The target is an SDR family NAD(P)-dependent oxidoreductase from Bacteroidota, possibly just one domain of it.

Target sequence: MKNVLVTGANKGIGFEVAKQLAELGYFVFLGCRDLKKGLEAVDSLKELDILNVEALKIDVSDLASVREAASVLTSKIEVLDVLINAGSLESR

Starting nanobody, numbered straight along the chain: QVQLQESGGGSVQAGGSLKLSCAASGRTSSINFMGWFRQAPGQDREFVATINRFGSTYYADSVKGRFTISRDNAKNTGYLQMNSLKPEDTAVYYCAATRTGGRRSSGAWDYWGQGTQVTVSS

Every structure and every effect on binding described here comes from computation, with no experiment behind it.

Q: What happens when the binder's CDR3 takes two mutations, glycine 102 to aspartate and arginine 103 to isoleucine?

A: Predicted binding is much weaker, and the candidate cannot be placed reliably on the target. In the starting design, Arg103 hydrogen-bonds to the target's Asn52 and the backbone of its Asp49, while Gly102 grazes Asp49 and Leu51. Isoleucine has no side-chain donors, and the new aspartate may repel Asp49, so either could be responsible.

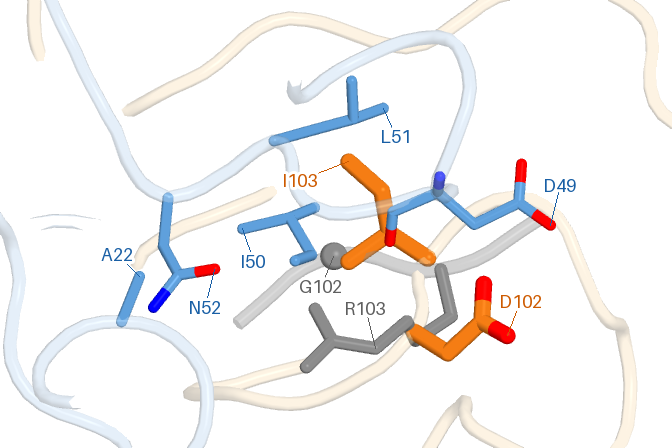
Binder arginine 103 to isoleucine and glycine 102 to aspartate near target Asp49, Leu51 and Asn52, with old side chains gray, new ones orange and target residues blue. The close-ups each come from a single predicted structure, whose polar contacts are dashed; some don't hold up in repeat predictions, and the text doesn't count them.

Q: How about arginine 104 to glycine, also in CDR3?

A: This candidate is expected to be a weaker binder. Arg104 rests against the target's Asp49, holding it with a salt bridge and a backbone hydrogen bond. With glycine, no dependable pose emerges, which suggests that the charged side chain helps anchor the loop.

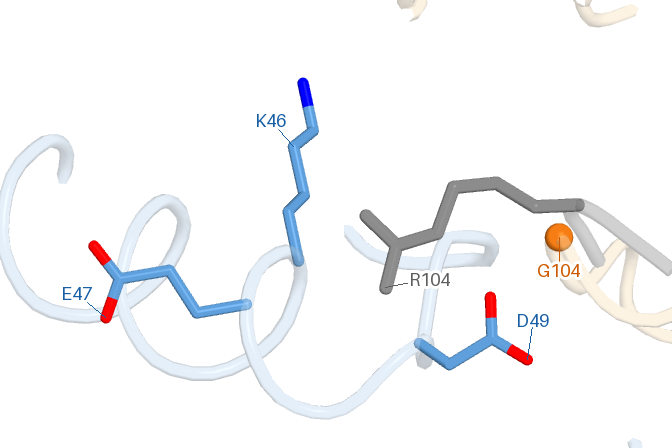
Binder arginine 104 to glycine, with target Lys46, Glu47 and Asp49.

Q: What about threonine 57 to valine in CDR2, with threonine 100 to serine in CDR3?

A: Predicted binding is essentially unchanged. Thr57 has no consistent contact, and valine only brushes the target's Lys46. Binder residue 100 skims the target's Met1 either way. Both side chains seem peripheral, and the starting design remains the reference.

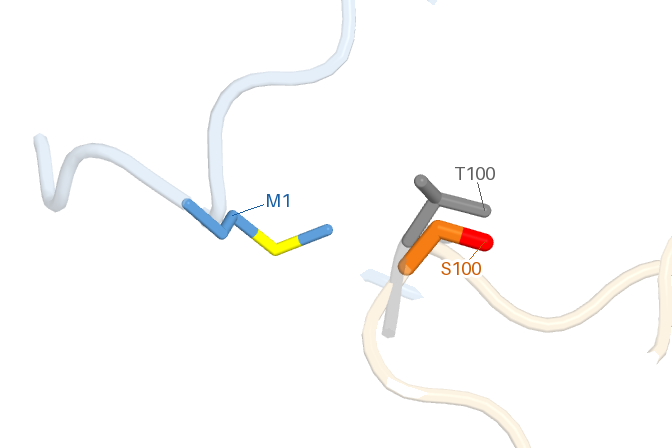
Binder threonine 100 to serine, with target Met1.

Q: And asparagine 32 to glutamine in CDR1, tyrosine 58 to threonine in CDR2, and threonine 100 to serine?

A: The trio is predicted to bind more tightly and becomes the reference. Where Tyr58 leans on the target's Lys46, the smaller threonine hydrogen-bonds to it. Binder residues 32 and 100 keep their contacts with the target's Met1. The new bond is a plausible cause, though it is not tested alone, and it comes with two losses: Phe33 leaves the target's Phe27, and Ser56 drops its hydrogen bond to the target's Glu54.

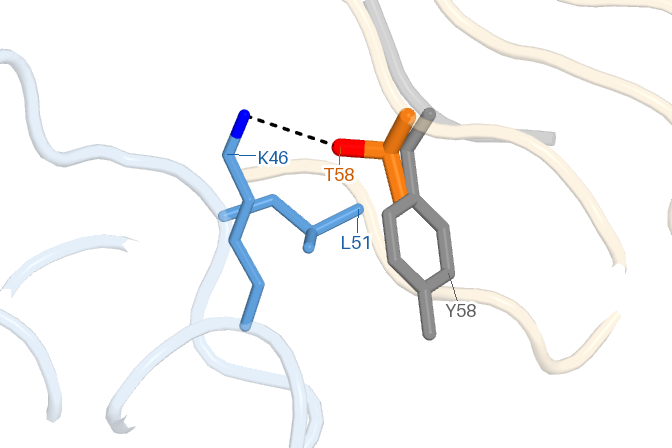
Binder tyrosine 58 to threonine, with target Lys46 and Leu51.

Q: What does phenylalanine 54 to threonine do in CDR2?

A: The mutation is computed to be unfavorable. The binder's Phe54 lies against the target's Phe27, Phe29, Glu54, Lys76 and Ile77. Threonine keeps the Lys76 contact and hydrogen-bonds to Glu54, but no longer reaches the hydrophobic residues. In this background, the trade apparently does not pay.

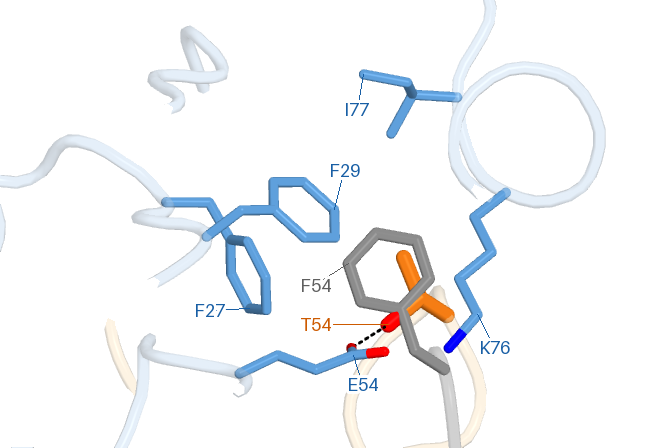
Binder phenylalanine 54 to threonine, with target Phe27, Phe29, Glu54, Lys76 and Ile77.

Q: How does serine 56 to alanine in CDR2 fare alongside arginine 104 to valine?

A: The pair is predicted to bind far more weakly, and its placement is uncertain. In the reference, Ser56 hydrogen-bonds to the target's Lys46, while Arg104 bonds to that residue's backbone and forms its salt bridge with Asp49. Neither nonpolar side chain can do those jobs, and the result agrees with the earlier loss of Arg104 alone.

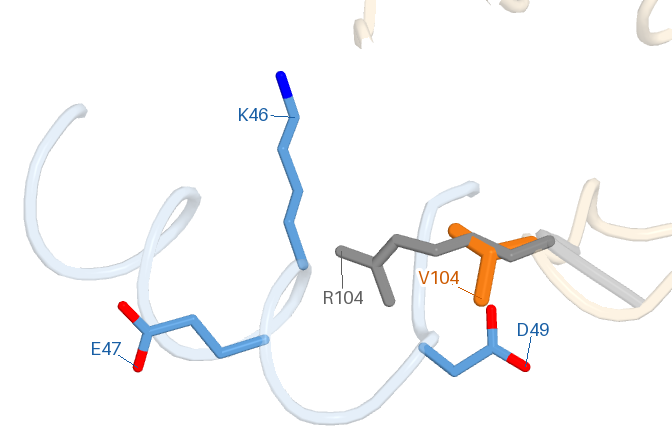
Binder arginine 104 to valine, with target Lys46, Glu47 and Asp49.

Q: What comes of asparagine 52 to serine in CDR2, plus glycine 101 to valine in CDR3?

A: Predicted binding is stronger, and both mutations join the reference. The binder's Ser52 keeps the contact with the target's Phe27, and Val101 settles against the target's Asn52, which glycine hardly reaches. Phe33 also regains Phe27, Ser56 bonds to the backbone of the target's Val53, and Thr58 meets the target's Leu51. The loops may simply seat more snugly, though the credit cannot be divided.

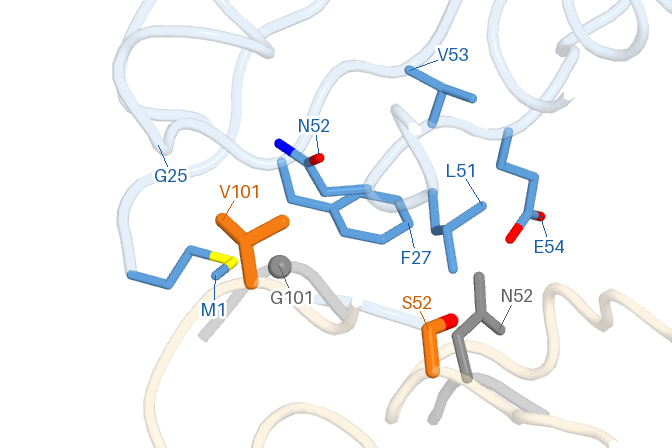
Binder asparagine 52 to serine and glycine 101 to valine, with target residues including Phe27, Leu51 and Asn52.

Q: What if serine 56 to glycine is paired with glycine 102 to asparagine?

A: The combination is computed to be strongly unfavorable. Asn102 gains contacts with the target's Leu51 and Asn52, including a backbone hydrogen bond to Leu51, and Phe33 and Arg104 each add a contact. But Gly56 loses serine's bonds to the target's Lys46 and Val53, and Val101 slips off the target's Asn52. Those losses seem to outweigh the gains.

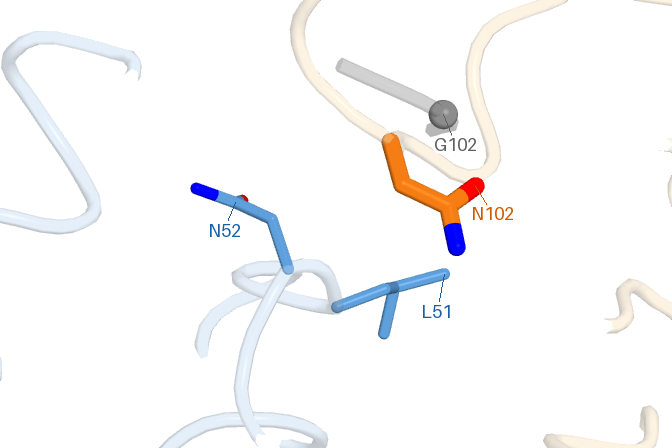
Binder glycine 102 to asparagine, with target Leu51 and Asn52.

Q: How about phenylalanine 54 to aspartate with valine 101 to tyrosine?

A: A much weaker binder is expected, with no trustworthy pose. Aspartate would bring a negative charge to the target's hydrophobic Phe27, Phe29 and Ile77, close to its acidic Glu54. Tyrosine may also be too large for valine's spot against the target's Asn52.

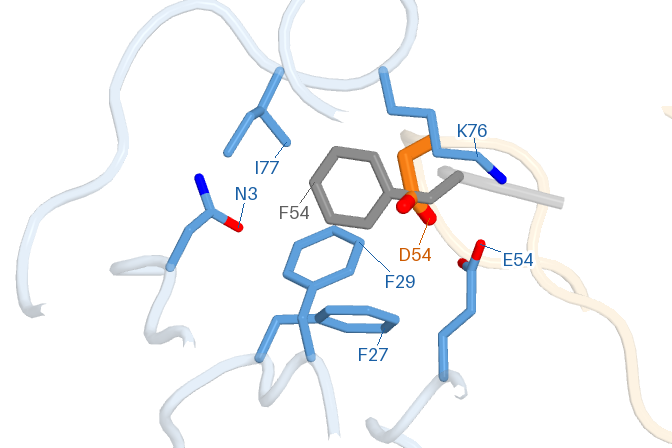
Binder phenylalanine 54 to aspartate, with target residues including Phe27, Phe29, Glu54 and Ile77.

Q: What does phenylalanine 54 to threonine do in the current reference?

A: This time predicted binding is much stronger, and the candidate becomes the reference. As before, threonine gives up the target's Phe27, Phe29 and Ile77, hydrogen-bonds to its Glu54 and touches its Lys76. These contacts do not explain the reversal. The background differs only by the binder's Ser52 and Val101, so a mutation's predicted value can evidently depend on the rest of the design.

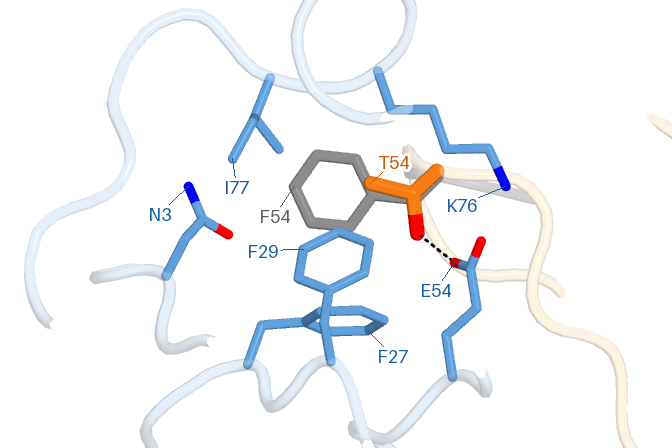
Binder phenylalanine 54 to threonine, with target residues including Phe27, Glu54 and Lys76.

Q: And threonine 54 to lysine?

A: The candidate is predicted to bind much more weakly and finds no convincing pose. Lysine might in principle pair with the target's Glu54, threonine's hydrogen-bond partner. However, it is long and would bring positive charge near the target's Lys76, which may be the problem.

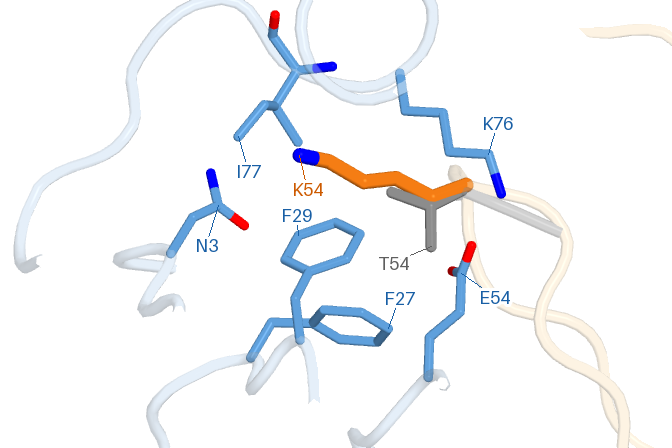
Binder threonine 54 to lysine, laid onto the earlier design's pose, with target residues including Glu54 and Lys76.

Q: What follows from serine 56 to tyrosine and glycine 102 to glutamine?

A: Predicted binding is far weaker, and the complex cannot be modelled with confidence. Ser56 fits against the target's Glu54 while bonding to its Lys46 and the backbone of Val53, an arrangement a bulky ring probably disrupts. Glutamine also adds bulk where Gly102 just grazes the target's Leu51.

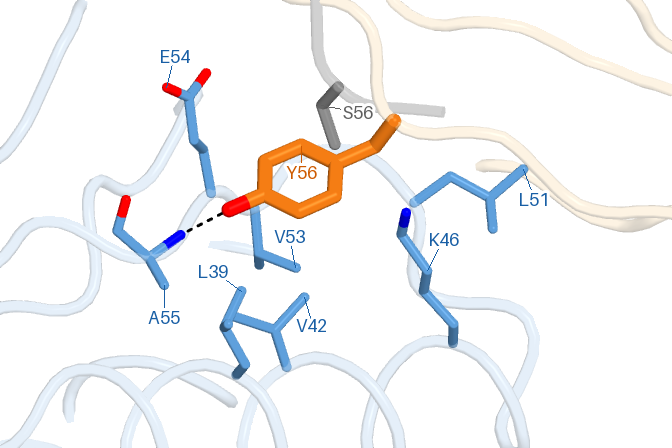
Binder serine 56 to tyrosine, with target residues including Lys46, Val53 and Glu54.

Q: How does CDR3 respond to valine 101 to arginine with arginine 103 to asparagine?

A: The pair is computed to be very unfavorable, leaving no reliable pose. Val101's compact contact with the target's Asn52 is put at risk, as is Arg103's hydrogen bond to the backbone of the target's Asp49. The loop keeps its net charge, so the placement of side chains probably matters too.

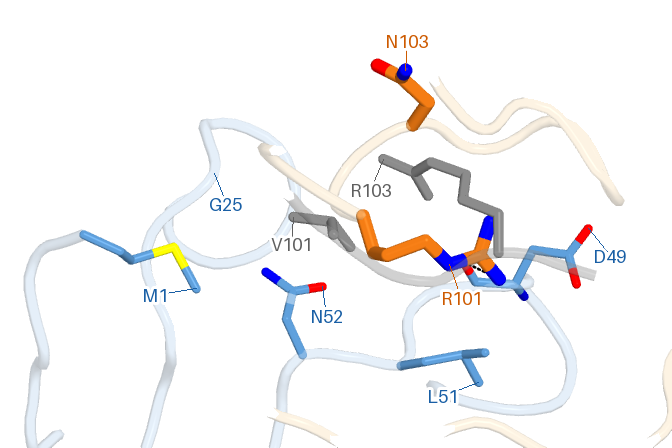
Binder valine 101 to arginine and arginine 103 to asparagine, with target residues including Asp49 and Asn52.

Q: What about phenylalanine 33 to tryptophan in CDR1, with arginine 103 to glycine?

A: This is expected to be a far weaker binder, and its position on the target is unresolved. Phe33 nestles among the target's Phe27, Leu51 and Asn52, where tryptophan may not fit. Glycine also removes the arginine side chain that reaches the target's Asp49. Either change could account for the result.

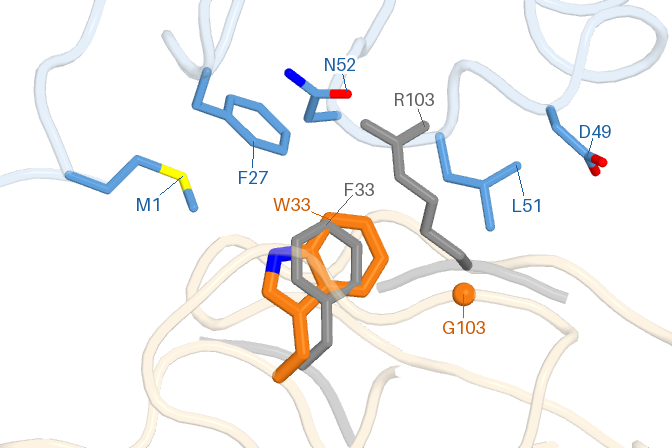
Binder phenylalanine 33 to tryptophan and arginine 103 to glycine, with target residues including Phe27, Asp49, Leu51 and Asn52.

Q: What happens with arginine 53 to glutamate in CDR2 and threonine 58 to tyrosine?

A: Predicted binding is much weaker, which the contacts do not explain. Binder residue 53 has no stable partner in either form. Tyr58 keeps threonine's contact with the target's Leu51 and adds Lys46, while Arg104 gains a bond to the backbone of the target's Glu47. The charge reversal could act at a distance, but that is conjecture.

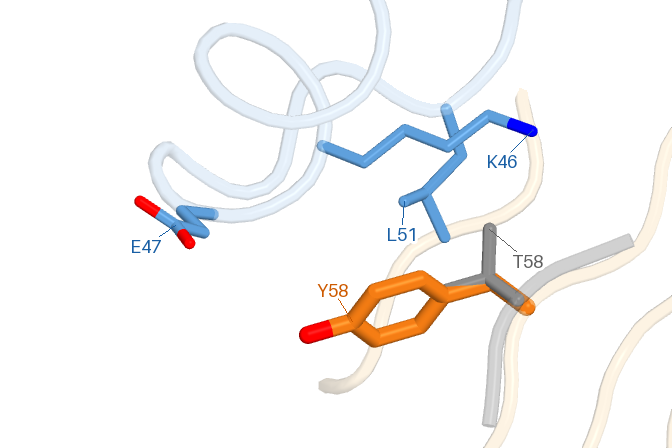
Binder threonine 58 to tyrosine, with target Lys46, Glu47 and Leu51.

Q: And serine 56 to methionine, threonine 58 to aspartate and glycine 102 to asparagine together?

A: The candidate is predicted to bind far more weakly, without a credible pose. Methionine cannot reproduce serine's hydrogen bonds to the target's Lys46 and Val53. Aspartate puts a charge where Thr58 meets the target's hydrophobic Leu51, and Asn102 might crowd that same leucine.

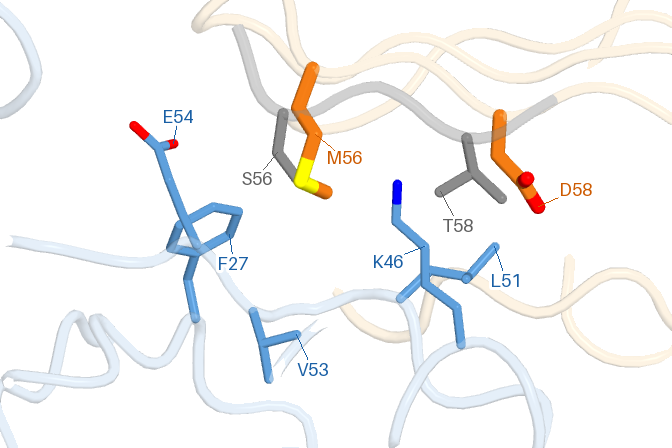
Binder serine 56 to methionine and threonine 58 to aspartate, with target residues including Lys46, Leu51 and Val53.

Q: What do threonine 54 to glutamine and serine 100 to glycine bring?

A: The pair is computed to be favorable and becomes the reference. Gln54 trades threonine's contacts with the target's Glu54 and Lys76 for a hydrogen bond to its Asn3 and contacts with Phe27, Phe29 and Ile77. Ser56 picks up the target's Phe27 as Phe33 lets it go, and Gly100 still only skims the target's Met1. Glutamine, combining reach with a neutral polar tip, is the likelier contributor, though it is not tested alone.

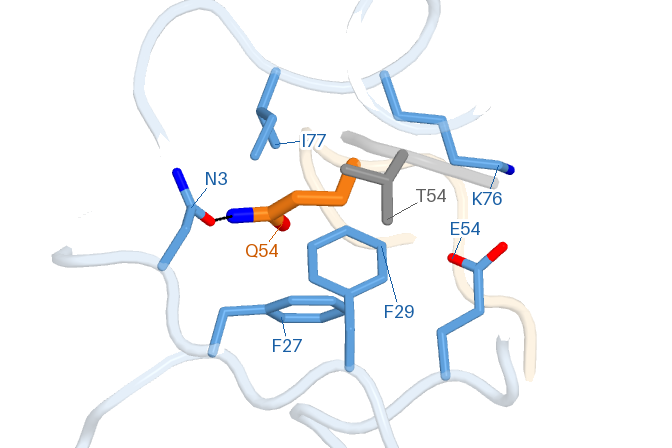
Binder threonine 54 to glutamine, with target residues including Asn3, Phe27, Phe29 and Ile77.

That candidate is the best overall, with a confidently modelled interface and much stronger predicted binding than the start. It differs from the starting nanobody at Gln32, Ser52, Gln54, Thr58, Gly100 and Val101.

Final sequence: QVQLQESGGGSVQAGGSLKLSCAASGRTSSIQFMGWFRQAPGQDREFVATISRQGSTTYADSVKGRFTISRDNAKNTGYLQMNSLKPEDTAVYYCAATRGVGRRSSGAWDYWGQGTQVTVSS

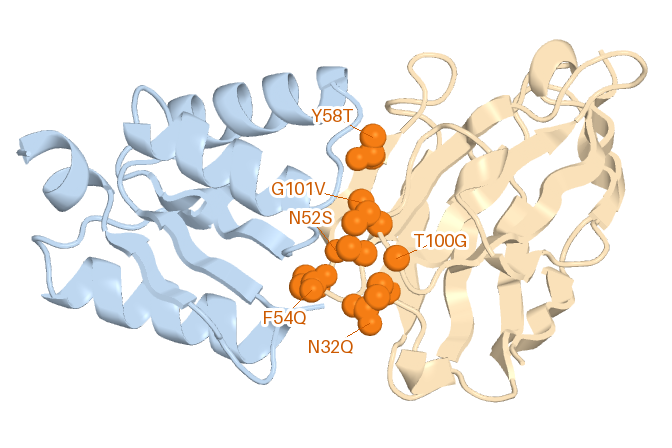
The final complex, with the target pale blue, the binder pale orange and side chains that differ from the start as orange spheres.

The predictions favor a binder that grips the target's Asp49 with CDR3 arginines. Arg104 supplies the salt bridge, and removing its side chain alone weakens predicted binding. Arg103 looks worth keeping too, though it is only ever replaced alongside other mutations. Around the target's Lys46, Leu51 and Val53, they favor small hydroxyl side chains, Ser56 and Thr58.

At the target's patch of Asn3, Phe27, Phe29 and Ile77, the preference is for an uncharged binder residue 54, with glutamine in the best design and threonine favorable only once Ser52 and Val101 are present. The binder's Ser52 covers the target's Phe27, its Phe33 and Val101 meet the target's Asn52, and its Gln32 lies against the target's Met1. Binder positions 57 and 100 appear more tolerant.

The predictions argue against losing the arginines, placing a charge at binder position 54, replacing Ser56 or Gly102, and putting large side chains at 101 or tryptophan at 33. Most of these warnings rest on combined mutations, so they are less certain than the results for single ones.